Client: The target is a winged helix-turn-helix protein from Bacillota: MHGDFKFNLMRMNLLKLGEKENIKLNNLDGFFEDKGISDVSSKEIKAQLEHLAKENYLSEKSDNEYELTGEGKKELAEVKTAIKKF

The starting nanobody, numbered sequentially along its chain, is: QVQLVESGGGLVQPGGRLRLSCAASGFTSFLVRRQWYRQSPGTERELVAAISGFDGSTDYGDSVKGRFTISRDNAKTTVYLEMNSLKPEDTATYYCSAGFFSSQYWGRGTQVTVSS

Predicted starting complex, target first:
Amino acid sequence: MHGDFKFNLMRMNLLKLGEKENIKLNNLDGFFEDKGISDVSSKEIKAQLEHLAKENYLSEKSDNEYELTGEGKKELAEVKTAIKKF
Amino acid sequence: QVQLVESGGGLVQPGGRLRLSCAASGFTSFLVRRQWYRQSPGTERELVAAISGFDGSTDYGDSVKGRFTISRDNAKTTVYLEMNSLKPEDTATYYCSAGFFSSQYWGRGTQVTVSS
């Protein structure tokens, strides 16, 4: 449960960041700590970005840089709406 | 809208087998923890099996361990419960569930009846 919950928190915050700017791995130092998500390793961050790209929610623009896709924007909007219902 | 739909339930003899399926639609990328629960009349729902989307690890209730297997497809949209060596005690409504942060989505359930 904790791992799956943290996984979802990470992915939601990465998609939200993508709404504002391209996601660069080098810019994520302290990003999750600032969101109150502790014990996030660089390996976990890269794995999450790779999952999101495989799922077509992010598009890799260059090594370690990702852009939010139209599918990602739609997914985030649906998740935000669903969270309000809980 | 998230929707979970179970199928594959039915009537089977003791010692038999069934495979349940749970199809998910909606924002499935955040439905990483998938579970099967069951409930008999007059009892509380009990966890049967769970599979993590995080690392693929599985958990089983004590009464089904070794007989049931949870799995999911590579696209993470459909989850299965393979039920072997079925017993009358396995008779219940089986519900699939998907974790969404600290909450859960539920299907409507599918009936499994194990009887001679």

Consultant: The structures and effects discussed here are a model's predictions, plausible but not verified by measurement.

Client: The binder's F30, in CDR1, lies against the target's N8, R11, M12, L15 and V79, and its F54, in CDR2, against G3, D4 and F7. Would F30W/F54Y make a poorer binder?

Consultant: No, a better one is predicted, and it becomes the reference. Both rings keep their contacts and add hydrogen bonds, W30 to the target's E75 and Y54 to its E44. The binder's S29 trades Y57 and E75 for R11. Aromatics carrying a donor seem to suit these glutamate-edged sites, though neither edit is isolated.

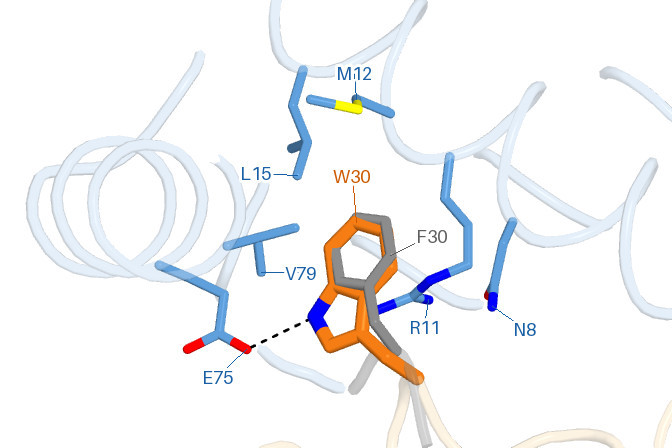
F30W beside the target's N8, R11, M12, L15, E75 and V79, with the old side chain gray, the new orange and the target blue. Throughout, dashed lines are the polar contacts of just the one model drawn; the description keeps to bonds found in a majority of the models.

Client: In CDR3, F100 covers the target's A82, I83 and F86, F101 nestles among F5, N8, L9, M12, V79 and I83, and S102 grazes F5. Is F100N/F101L/S102G stronger or weaker than the reference?

Consultant: Far weaker by prediction, with no reliable placement on the target. Removing both rings probably leaves this hydrophobic patch poorly filled.

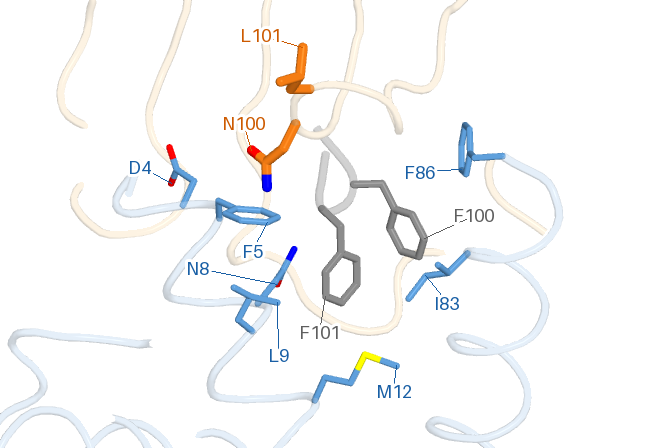
F101L and F100N, laid onto the reference's pose near the target's F5, M12, I83 and F86.

Client: The binder's V32 touches the target's D4 and F7, and S103 touches F86. Does V32I/S103W reduce binding?

Consultant: Yes, predicted binding drops sharply, and no convincing complex emerges. Both side chains grow, but the contacts don't explain the loss.

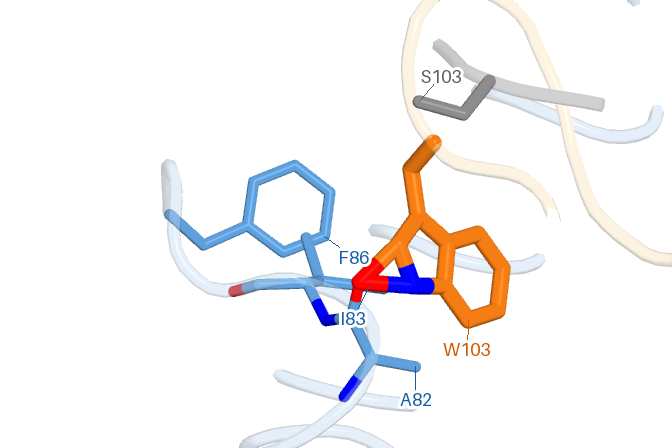
S103W beside the target's A82, I83 and F86.

Client: The binder's R33 hydrogen-bonds to the target's H2 and forms a salt bridge with D4, which S52 also hydrogen-bonds. Does R33G/S52V favour binding or disfavour it?

Consultant: The model strongly disfavours it and cannot dock it with confidence. Neither new side chain can hydrogen-bond, which may leave D4 short of partners.

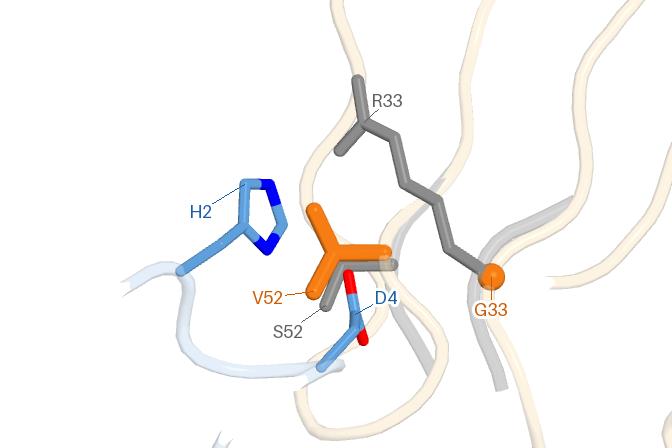
R33G and S52V, laid onto the reference's pose near the target's H2 and D4.

Client: Is R33N/Y105D a downgrade? It changes that same arginine and the CDR3 tyrosine resting on the target's F86.

Consultant: Yes, a large predicted downgrade, with its position left uncertain. Aspartate is probably a poor neighbour for F86, though the change beside D4 could also contribute.

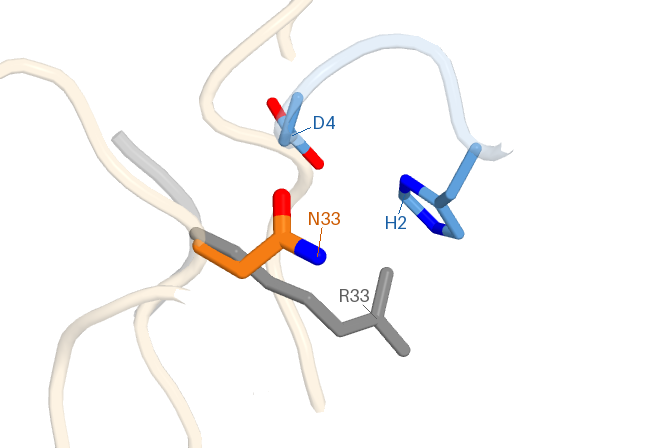
R33N, laid onto the reference's pose near the target's H2 and D4.

Client: The binder's F27 lies along the target's E78, V79 and A82, while V32 and R33 flank D4. What's the verdict on F27L/V32I/R33T?

Consultant: Favourable: stronger predicted binding, making this the reference. L27 keeps E78 and V79, I32 only brushes D4 and N8, and T33 hydrogen-bonds to D4 through both backbone and side chain. The salt bridge thus appears dispensable, perhaps because threonine supplies other bonds to D4.

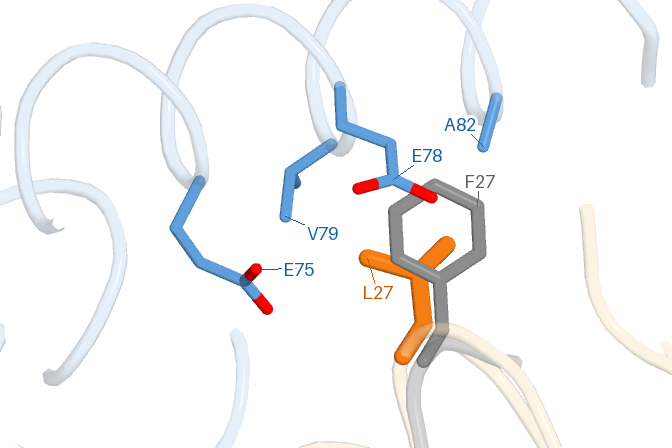
F27L beside the target's E75, E78, V79 and A82.

Client: The binder's S29 hydrogen-bonds to the target's R11, Y54 skims F7 and E44, and F100 meets V79, A82 and I83. Suppose S29Y/Y54K/F100V were present. Would binding be poorer?

Consultant: Yes, much poorer in the model, with no dependable pose. Valine may cover too little of the patch, or tyrosine may crowd R11.

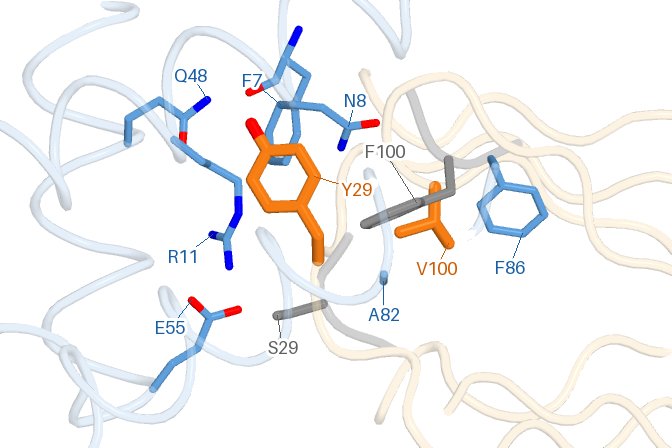
S29Y and F100V, laid onto the reference's pose near the target's R11, E55, A82 and F86.

Client: In CDR3, G99 has no lasting contact and S102 just reaches the target's F5. Is G99T/S102L stronger or weaker?

Consultant: Weaker, the model suggests. L102 settles against F5 and the binder's T33 and S52 reach the target's M1, but T99 finds no steady partner and L27 leaves E78 and V79. The binder may shift, losing more than it gains.

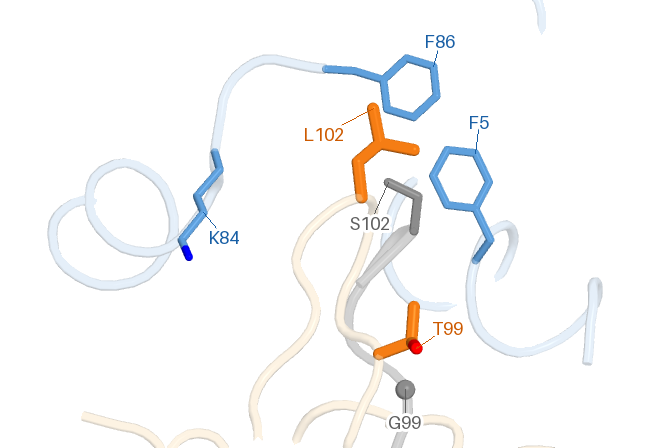
S102L and G99T, with the target's F5, K84 and F86.

Client: Does S102L/S103W reduce binding? Those serines sit by the target's F5 and F86, respectively.

Consultant: No, it increases predicted binding, and this is now the reference. L102 rests on F5, W103 spans I83 and F86, and the binder's F100 also reaches F86. Larger nonpolar side chains likely bury more of this patch. Each edit was in a losing pair earlier, so context seems to matter.

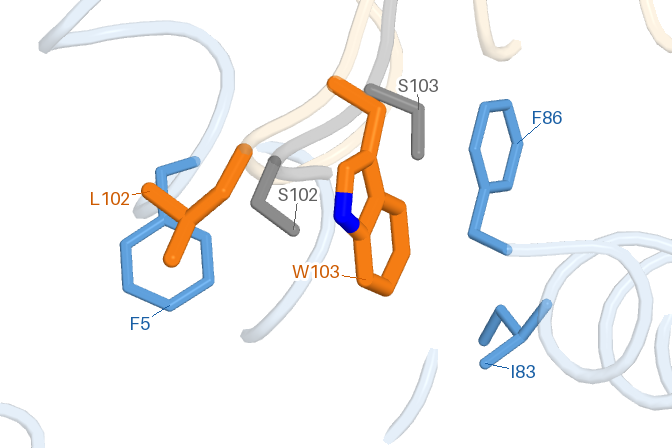
S103W and S102L beside the target's F5, I83 and F86.

Client: The binder's L27 contacts the target's E78 and V79, Y54 contacts F7, and G99 grazes D4. Does L27K/Y54Q/G99K favour binding?

Consultant: It is predicted to disfavour it heavily. Neither lysine finds a steady partner, and Q54 exchanges F7 for a backbone hydrogen bond to D4. The binder's L31 moves onto D4, F7 and N8, while W30 loses its bond to N8. Lost nonpolar packing probably outweighs any attraction to the target's acids.

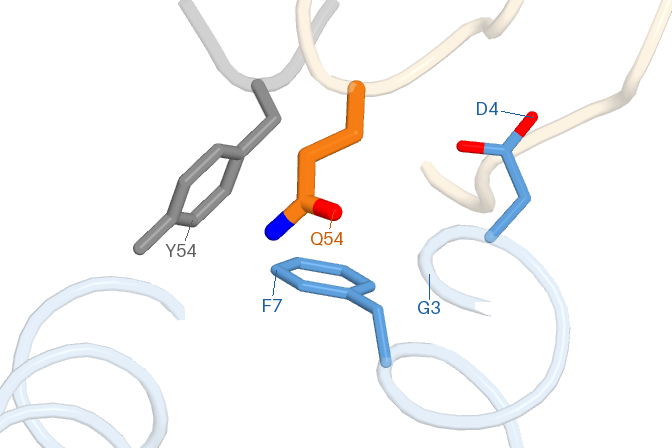
Y54Q near the target's G3, D4 and F7.

Client: The binder's G26 makes no regular contact, and L102 leans on the target's F5. Should G26T/L102N count as a downgrade?

Consultant: Yes, a steep one is expected. N102 hardly reaches F5, and T26 gains no partner. CDR1 rearranges too: L31 moves in, L27 disengages and W30 loses its bond to N8. Both the polar residue beside F5 and the loss of a flexible glycine could contribute.

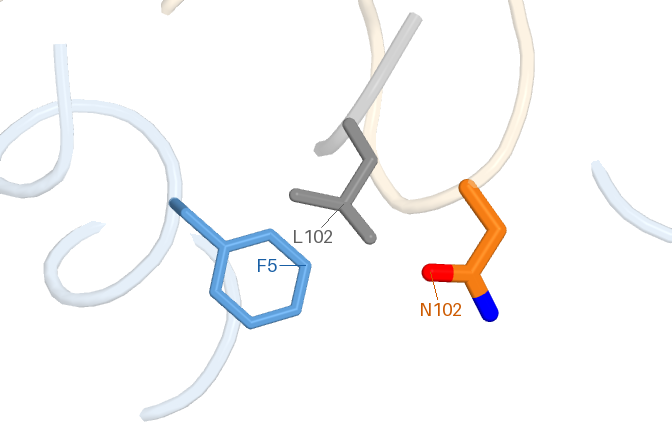
L102N beside the target's F5.

Client: The binder's S29 hydrogen-bonds to the target's R11 and E75, W30 fills the site between N8, M12, L15 and V79, and F100 covers A82, I83 and F86. What's the verdict on S29R/W30R/F100S?

Consultant: Very unfavourable by prediction, with no trustworthy binding mode. Losing both rings and putting arginines near R11 probably undermines the interface.

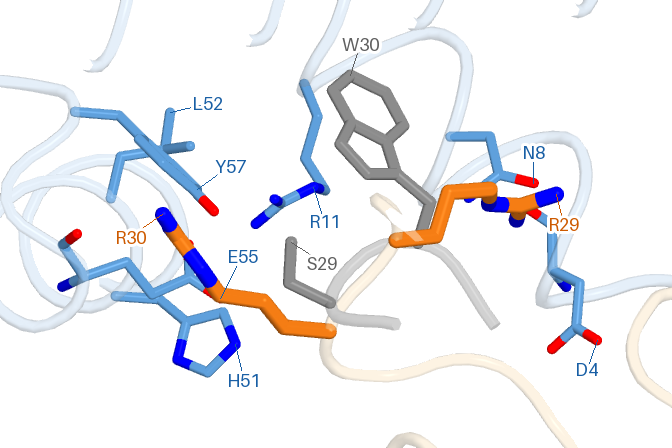
W30R and S29R, laid onto the reference's pose near the target's N8, R11, H51 and E55.

Client: The binder's G53 and S57, in CDR2, have no stable contacts, and G99 scarcely meets the target's D4. Would G53I/S57R/G99T make it poorer?

Consultant: No, better in the model, so it becomes the reference. T99 sits against D4, while I53 and R57 make no steady contact. The binder's Y54 gains the target's H51 and a hydrogen bond to R11, and I32 gains N8, though F101 loses a backbone bond to N8. The benefit may come indirectly, through loop shape.

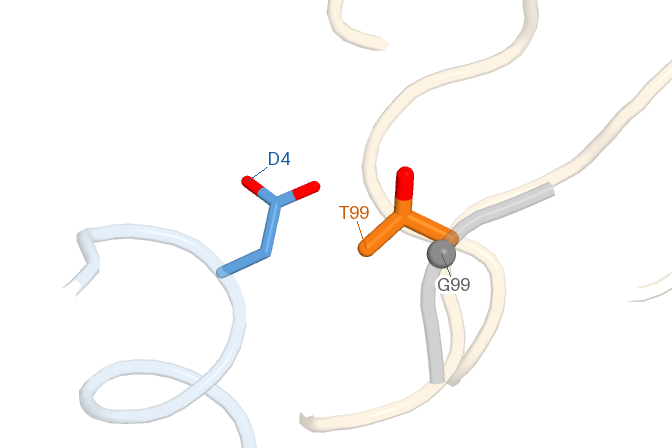
G99T beside the target's D4.

Client: The binder's L27 touches the target's E78 and V79, I32 touches D4, F7 and N8, and F101 occupies the pocket lined by F5, L9 and M12. Is L27Y/I32R/F101L stronger or weaker?

Consultant: Much weaker, as modelled. Y27 hydrogen-bonds to E78's backbone and R32 forms a salt bridge with D4, but T33 loses its backbone bond there and L101 retains only N8 and I83. The new polar bonds apparently cannot make up for an underfilled pocket.

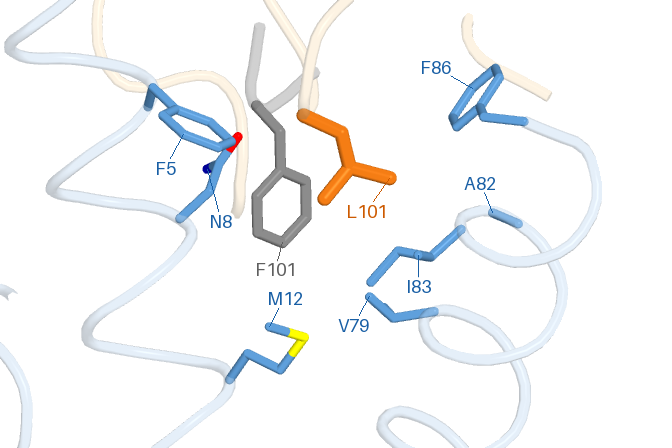
L101 replacing F101 among the target's F5, N8, M12, V79 and I83.

Client: The binder's Y54 contacts the target's F7 and H51 and hydrogen-bonds to R11 and E55. F101 fills its pocket, and Y105 rests on F86. Does Y54L/F101N/Y105E reduce binding?

Consultant: Yes, severely in the prediction, which offers no credible arrangement. All these rings go at once, and the polar CDR3 replacements likely suit their hydrophobic surroundings badly.

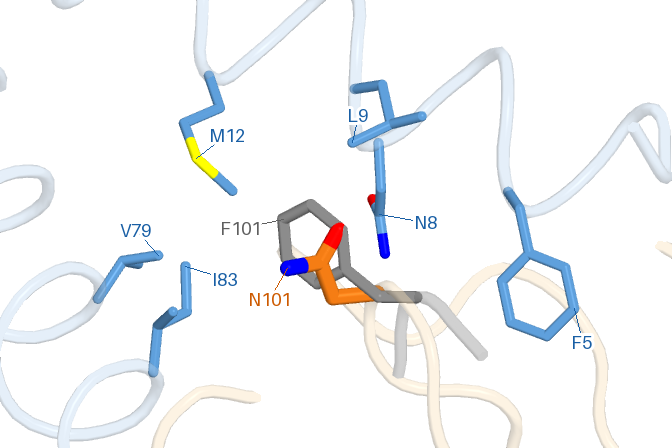
F101N among the target's F5, N8, L9, M12, V79 and I83.

Client: Starting from those same pocket and F86 contacts, does F101Y/Y105I favour binding or disfavour it?

Consultant: The model disfavours it markedly. Y101 stays in the pocket but loses N8 and V79, and I105 still meets F86. Elsewhere, the binder's Q1 and T99 let go of K85 and D4. The pocket may not accommodate a hydroxyl, though Y105I could share the blame.

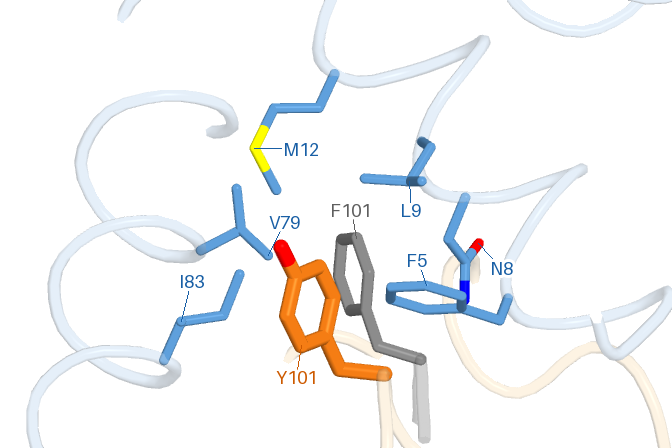
F101Y among the target's F5, N8, L9, M12, V79 and I83.

Client: The binder's I32 meets the target's D4, F7 and N8, and Y54 meets F7, R11, H51 and E55. Is I32L/Y54W a downgrade?

Consultant: Yes, a predicted downgrade. L32 keeps the same neighbours, but W54 holds only H51, and T99 slips off D4. Losing tyrosine's hydrogen bonds and its F7 contact is a plausible cause.

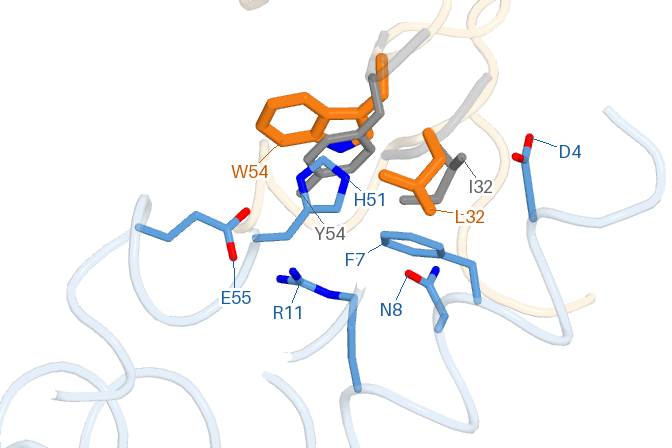
I32L and Y54W near the target's D4, F7, N8, R11, H51 and E55.

Client: The binder's W30 hydrogen-bonds to the target's E75, and Y54 to R11 and E55. What's the verdict on W30F/Y54F?

Consultant: Unfavourable: far weaker predicted binding. Both phenylalanines still pack, but those hydrogen bonds vanish, and S29 switches from R11 to E75. This reversal of the first variant's edits again suggests the polar groups matter, without showing which matters more.

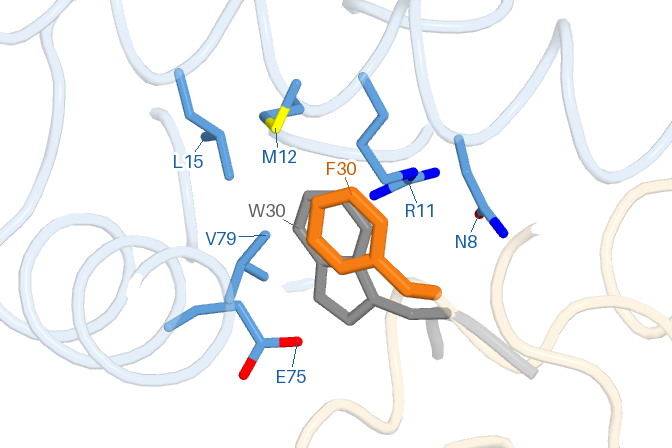
W30F beside the target's N8, R11, M12, L15, E75 and V79.

Client: Which design is best overall?

Consultant: The reference carrying F27L/F30W/V32I/R33T/G53I/F54Y/S57R/G99T/S102L/S103W. It has a confidently modelled interface and is predicted to bind far better than the start: QVQLVESGGGLVQPGGRLRLSCAASGLTSWLITRQWYRQSPGTERELVAAISIYDGRTDYGDSVKGRFTISRDNAKTTVYLEMNSLKPEDTATYYCSATFFLWQYWGRGTQVTVSS

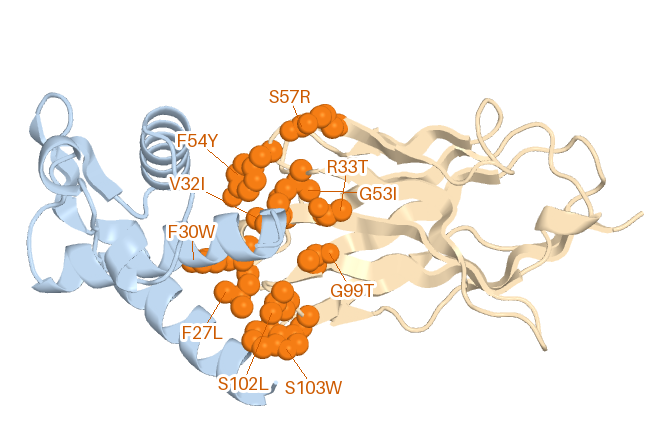
The final complex, target pale blue and binder pale orange, with side chains that differ from the start as orange spheres.

Client: What does this target want from a binder?

Consultant: The predictions favour a hydrophobic CDR3: phenylalanine at 101 in the target's F5, L9, M12 and I83 pocket, L102 against F5, and aromatics at 100, 103 and 105 around F86. They also favour rings that hydrogen-bond, with W30 reaching the target's E75 and Y54 its R11 and E55. Around these, the binder's L27 covers V79, a small polar S29 meets R11, and I32, T33 and T99 surround D4.

They argue against shrinking the CDR3 rings or making them polar, stripping the donors from 30 and 54, and trading nonpolar packing for charge. Because every variant combines edits, these preferences are inferences, and an edit that loses in one combination can win in another.